Side-chain replacements in a nanobody designed against Csm2

The target was the CRISPR system Cms protein Csm2 from Gammaproteobacteria.

Target sequence: MSYQSNQNRTASINLTPIILVTPSAELYDTLAESTAKTIANPAKRGVNKASQLRGFYDELVMWEQRLRQATDIEFNQQLPLIRMINAKVAYAKGRDLVDENYFQLIRHCLNQIKDKETLRNCKLFLEAFMGFYKVYGEK

Starting nanobody, numbered sequentially rather than by an antibody scheme: QVQLAESGGGLVQPGGSLRLSCSASGGTGGLWVMGWYRQAPGKQRELVASILMSGRPRTNYADSVKGRFTISRDNVEKRVYLEMNNLKPEDTAVYYCNAFVGMRDYWGQGTQVTVSS

Computed backbone of the complex, before any changes:
Amino acid sequence: MSYQSNQNRTASINLTPIILVTPSAELYDTLAESTAKTIANPAKRGVNKASQLRGFYDELVMWEQRLRQATDIEFNQQLPLIRMINAKVAYAKGRDLVDENYFQLIRHCLNQIKDKETLRNCKLFLEAFMGFYKVYGEK
Amino acid sequence: QVQLAESGGGLVQPGGSLRLSCSASGGTGGLWVMGWYRQAPGKQRELVASILMSGRPRTNYADSVKGRFTISRDNVEKRVYLEMNNLKPEDTAVYYCNAFVGMRDYWGQGTQVTVSS
């Protein structure tokens, strides 16, 4: 049964094809685009503003830049702090700044980060996402 | 750094047409979006139209201009165009070219469009 009214239905995000460990040809193109379309159409007004989402992307970029020359040991020591972005997104969700779809998207992406390569792929996916969000989410 | 050069503004009577052009120089790689915003006196800058410059052309238009304005691109020359038809006094504004590249917004200097009888 739908948990939204027919008049206010928002498509639930399909996270399954977003695989960062083995990037498909579609990951930074059609998958990032369809994801951006979904996030740009929240059921509740005033959530998922581009400036809010940009802040989480910028934090991930900071981590990718900081850890570019890290050893595996150094990377693993910092991985818990990268995962703290999930808590920040959850806090933003609790304040109605982002919706459940965005929270689940970020959690899904961050859970796939295990090394410098998957961190880079996460950053690239979110970068592509933000580019499409400029088209679909521009207020 | 991305530099933008606009042209094509001017004075036109209601019902008339204008074509704006914007070229981009500098910048590298990545997914990017170009488009047009406008700002009338006393109002906030607002989106007019945008177009994805990479891959298939995806467009977005403000409701107020749909059916009258058309955005198009030339990917080779890194150019974007705005065909403005059936212009109304409410379209009077400074029009700014925008490029979103490398997660940064770049802006042109603006070109005045005035629709007056």

All structures, and all verdicts on whether a replacement helped or harmed binding, were computed rather than measured.

The first variant changed the binder's Ser50 to Tyr in CDR2, where the serine had only grazed target Val135. The predicted grip on the target was greatly loosened. No reliable binding arrangement emerged, suggesting that the site lacked room for an aromatic ring. The starting design remained the incumbent.

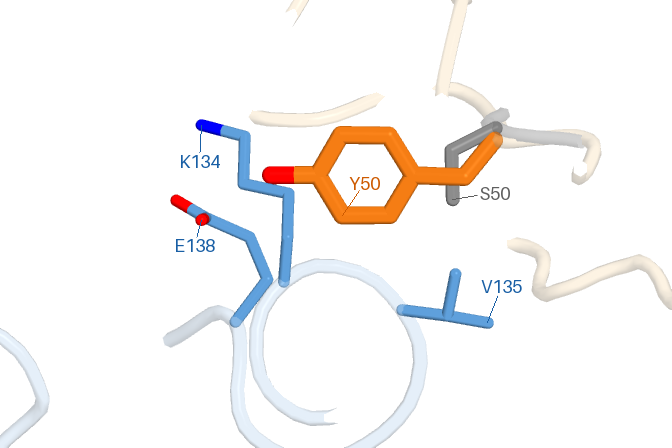
Ser50 to Tyr, overlaid on the earlier design's pose, with the old side chain gray, the new one orange, and target Lys134, Val135 and Glu138 blue. In every panel, a dashed line is a polar contact in that particular model; a bond that most other predictions lack is treated as absent in the text.

Also in CDR2, Leu52 to Tyr replaced a side chain that lay against target Phe132 and Val135. In models of the complex, this variant bound far less favorably than the incumbent. Its placement was uncertain, perhaps because a rigid ring with a polar tip suited that hydrophobic patch poorly.

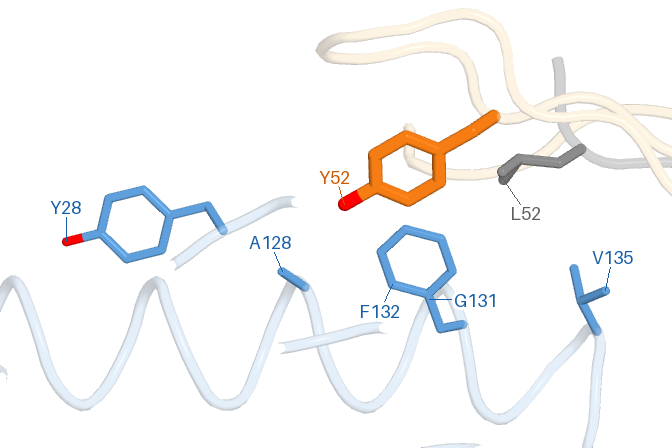
Leu52 to Tyr, with target Tyr28, Ala128, Gly131, Phe132 and Val135.

In CDR1, Leu31 to Gly removed a side chain that covered Ala128, Gly131 and Phe132 on a target helix. Set against the incumbent, the variant was predicted to bind much more weakly. It found no dependable position. Glycine probably left the nonpolar patch uncovered and may have made the loop more flexible.

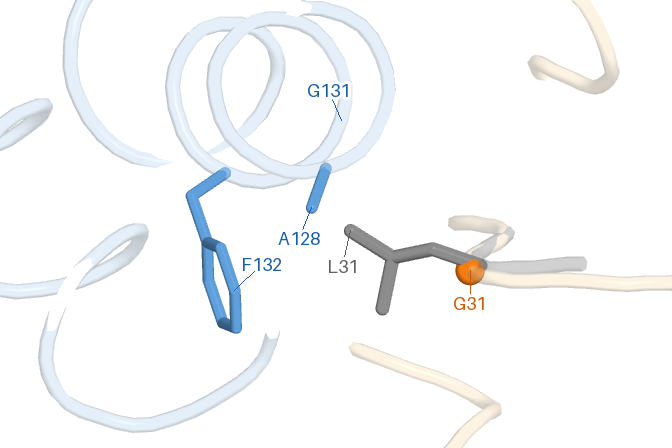
Leu31 to Gly, overlaid on the earlier design's pose, with target Ala128, Gly131 and Phe132.

Val33 to Ile added one carbon to a CDR1 residue resting on target Lys134 and Val135. The modelled grip slackened sharply. No clear complex formed, which for so modest a replacement suggested that valine already filled the available space.

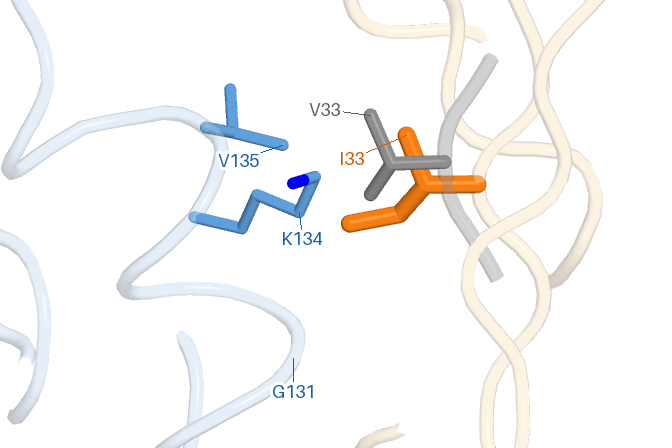
Val33 to Ile, with target Gly131, Lys134 and Val135.

In CDR3, Phe100 to Ile replaced a ring that pressed against target Lys134. The computed binding was far less favorable than the incumbent's, and the variant could not be placed with confidence. A flat aromatic face can lie along a lysine and attract its charge, an arrangement that isoleucine presumably could not reproduce.

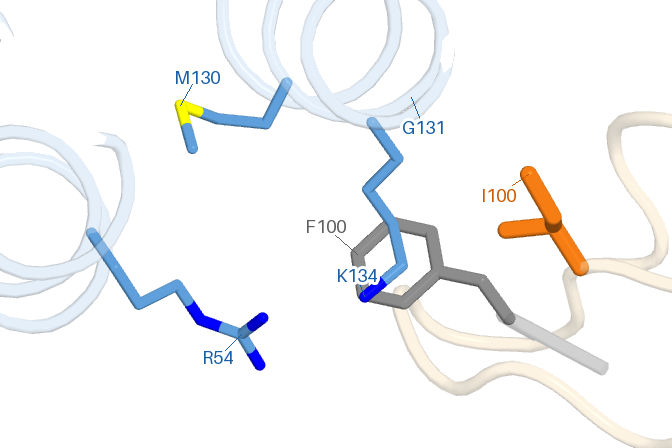
Phe100 to Ile, with target Arg54, Met130, Gly131 and Lys134.

Leu31 to Met exchanged the CDR1 leucine over target Ala128, Gly131 and Phe132 for a longer, unbranched chain. Of variant and incumbent, the variant was predicted to bind tighter, and it became the new incumbent. Methionine lay against target Gly131 and Phe132. It reached no new partner, but its flexibility may have let it settle better over the shallow surface at the glycine.

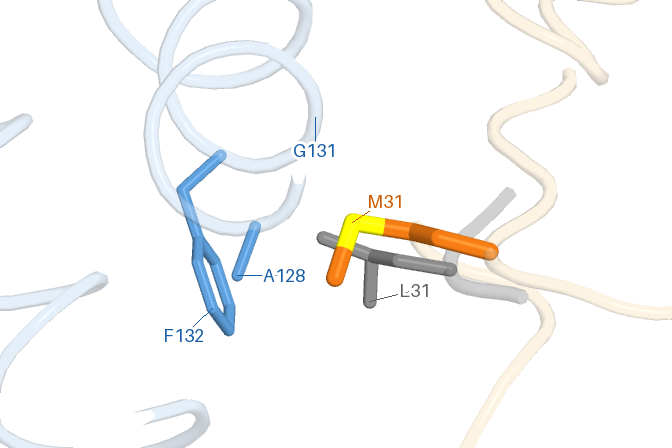
Leu31 to Met, with target Ala128, Gly131 and Phe132.

With Met31 carried forward, the binder was altered by Phe100 to Val, removing the ring beside target Lys134. Its predicted hold became much looser. As with isoleucine, no trustworthy arrangement was found, supporting the inference that a branched aliphatic group could not stand in for the ring.

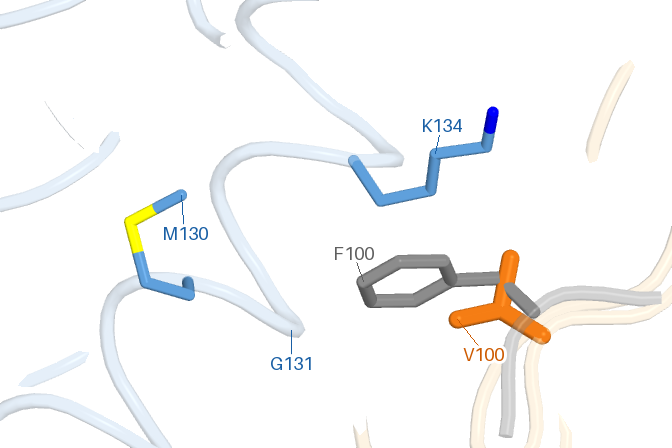
Phe100 to Val, overlaid on the earlier design's pose, with target Met130, Gly131 and Lys134.

Arg58 to Lys kept the charge of a CDR2 residue that formed a salt bridge with target Glu33 and leaned on Tyr136. In the modelled complex, the variant bound far less favorably than the incumbent. Lysine still touched target Glu33, but without the salt bridge or the tyrosine contact. Positive charge alone apparently did not substitute for arginine's reach and flat, hydrogen-bonding tip.

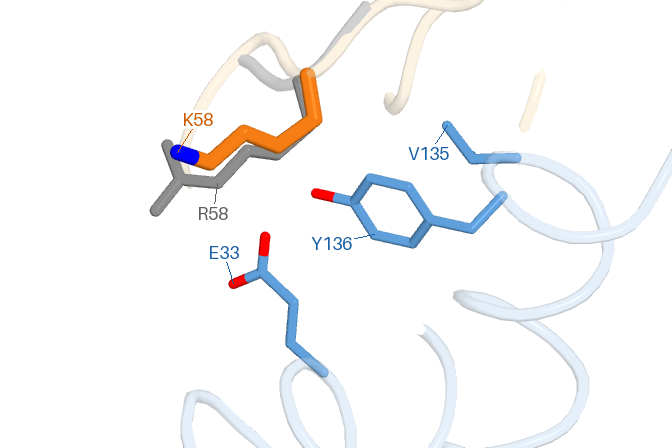
Arg58 to Lys, with target Glu33, Val135 and Tyr136.

Leu52 to Lys put a charge on a CDR2 position that by then only brushed target Phe132 and Val135. Compared with the incumbent, the variant was expected to bind much more weakly. Its position was unresolved. Together with the tyrosine result, this suggested that the site favored a compact nonpolar group, even when contact was light.

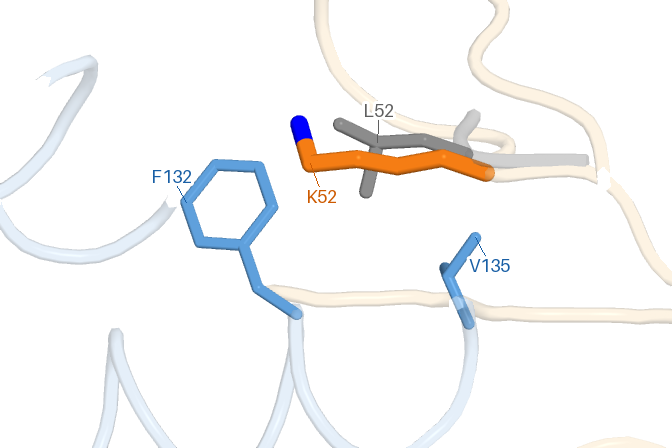
Leu52 to Lys, with target Phe132 and Val135.

Val33 to Phe introduced a ring where the CDR1 valine met target Lys134 and Val135. The computed grip was greatly weakened. No convincing complex resulted, plausibly because the ring crowded a space that had not accepted isoleucine either.

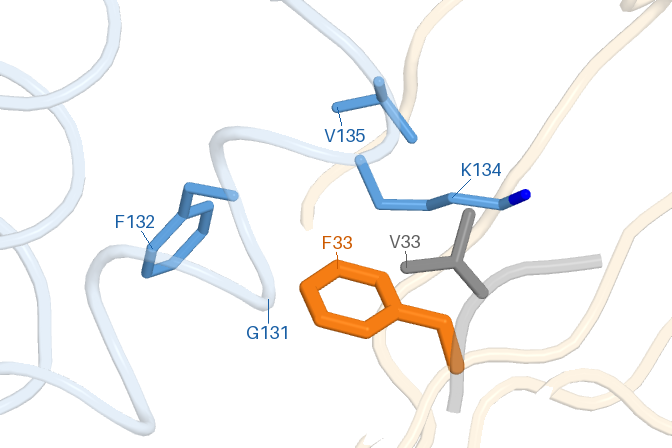
Val33 to Phe, with target Gly131, Phe132, Lys134 and Val135.

Val33 to Gly took away the same side chain from beside target Lys134 and Val135. When modelled with the target, the variant bound far less favorably than the incumbent and had no settled orientation. Since both larger and smaller residues had fared badly, the site appeared closely matched to valine's size.

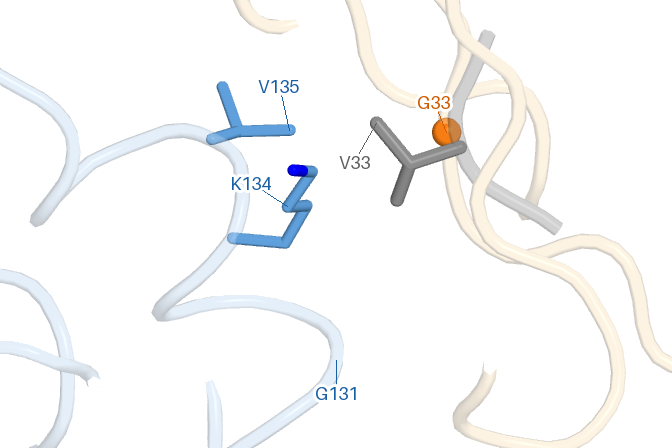
Val33 to Gly, with target Gly131, Lys134 and Val135.

Thr59 to Ile removed the hydroxyl of a CDR2 residue that scarcely reached target Val135. Against the incumbent, the variant was predicted to bind tighter, and it was carried forward. Isoleucine made the same marginal contact, so the contacts did not explain the gain.

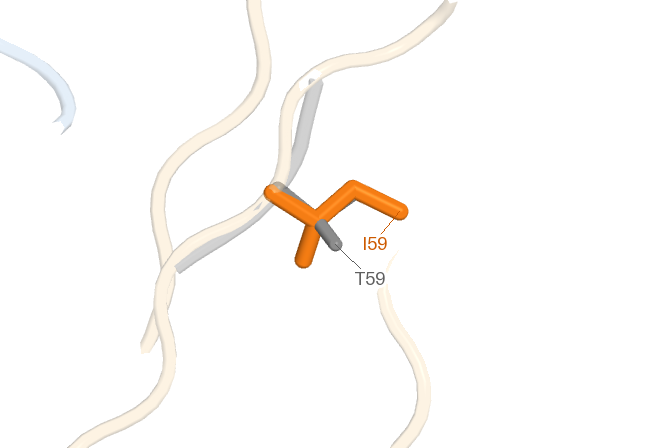
Thr59 to Ile, with no target residue near enough to be drawn.

Ile59 to Trp then enlarged this binder residue at the fringe of target Val135. The predicted grip tightened, and the variant became the incumbent. Tryptophan only skimmed target Val135 and Tyr136. The benefit of both hydrophobic replacements may therefore have been indirect, perhaps a steadying of the strand bearing the binder's Arg58 and Asn60.

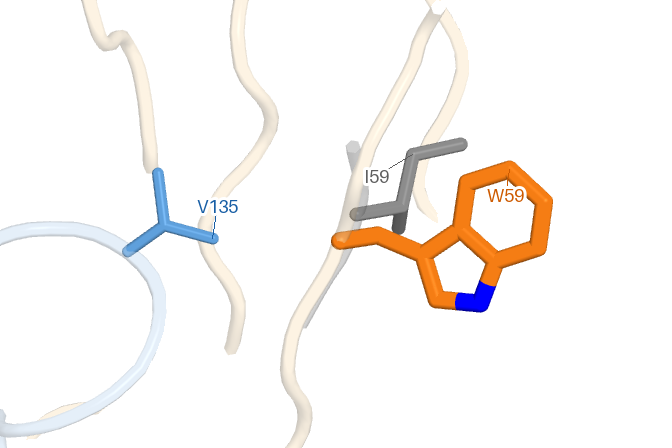
Ile59 to Trp, with target Val135.

Ser50 to Thr added a methyl group to a CDR2 residue that now hydrogen-bonded to the backbone of target Val135. In the computed complex, the variant bound more favorably than the incumbent and succeeded it. Threonine kept the bond and also nestled against that valine. In the binder's framework, Tyr37 gained packing against target Glu138, while Asn60 gained packing against target Tyr136 and a hydrogen bond to its backbone. A methyl group probably filled a gap too small for tyrosine.

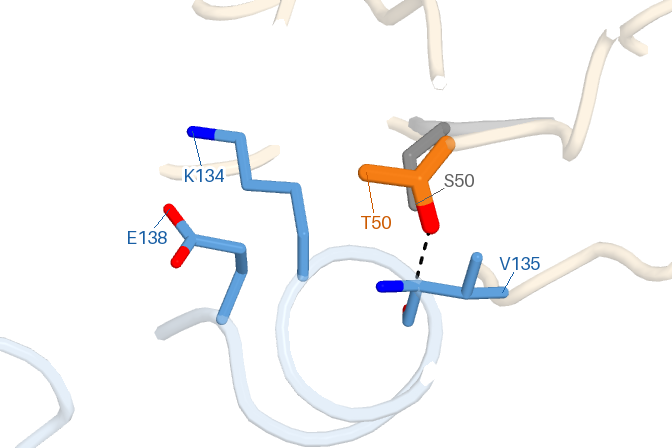
Ser50 to Thr, with target Lys134, Val135 and Glu138.

Met31 to Phe replaced the CDR1 methionine, which at this stage covered target Ala128, Gly131 and Phe132. Variant and incumbent were predicted to bind about equally, and methionine stayed. The ring met target Gly131 and Phe132, while the binder's Asn60 lost its packing against target Val135. The position seemed to need a substantial hydrophobic group but to tolerate different shapes.

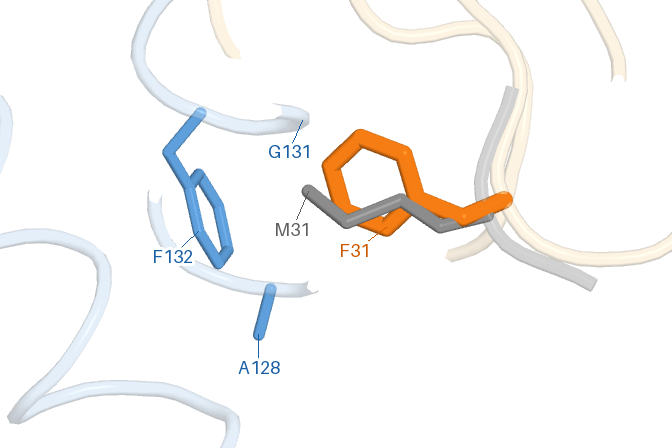
Met31 to Phe, with target Ala128, Gly131 and Phe132.

Arg58 to Ser shortened a CDR2 residue that by then formed salt bridges with target Asp29 and Glu33 and lay against Glu33, Phe132 and Tyr136. The modelled grip stayed about as it was, and the incumbent was retained. Serine hydrogen-bonded to target Glu33 and Tyr136, the binder's Arg56 took over the salt bridges, and its Met103 gained contact with target Glu127. This compensation, not seen with lysine in an earlier incumbent, probably made the loss tolerable.

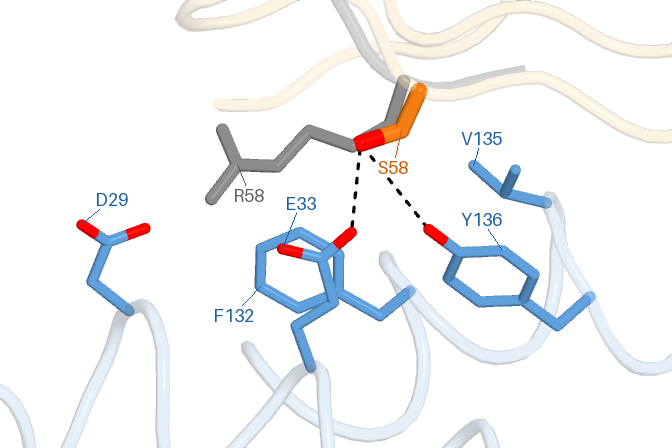
Arg58 to Ser, with target Asp29, Glu33, Phe132, Val135 and Tyr136.

The best design combined Leu31 to Met, Ser50 to Thr and Thr59 to Trp. It was predicted to bind far better than the starting nanobody, with a confidently modelled interface.

Final sequence: QVQLAESGGGLVQPGGSLRLSCSASGGTGGMWVMGWYRQAPGKQRELVATILMSGRPRWNYADSVKGRFTISRDNVEKRVYLEMNNLKPEDTAVYYCNAFVGMRDYWGQGTQVTVSS

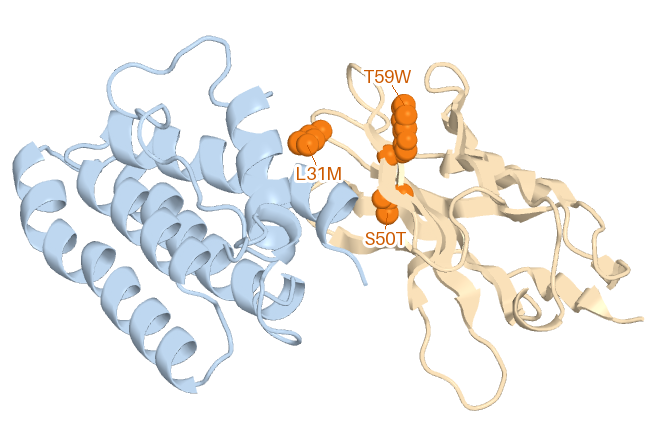
The whole final complex, with the target pale blue, the binder pale orange, and side chains that differ from the start as orange spheres.

The predictions favored a binder that covered the target helix from Ala128 to Tyr136 with nonpolar groups and supplied partners for the nearby charges. Target Lys134 was held by packing from the binder's Val33 and Phe100, hydrogen bonds from Tyr37 and Asn98, and a salt bridge from Asp105. Target Val135 was surrounded by the binder's Val33, Thr50, Leu52 and Asn60. At the margins, binder Leu47 met target Glu138 and Lys139, and binder Met103 met target Arg54, Tyr57 and Met130, although neither position was varied.

On the binder, the predictions favored methionine or phenylalanine at 31, valine at 33, threonine at 50, leucine at 52, a large hydrophobic residue at 59, an aromatic ring at 100, and an arginine within reach of target Asp29 and Glu33. They disfavored glycine at 31, a change of size at 33, a bulky ring at 50, tyrosine or lysine at 52, lysine at 58, and isoleucine or valine at 100.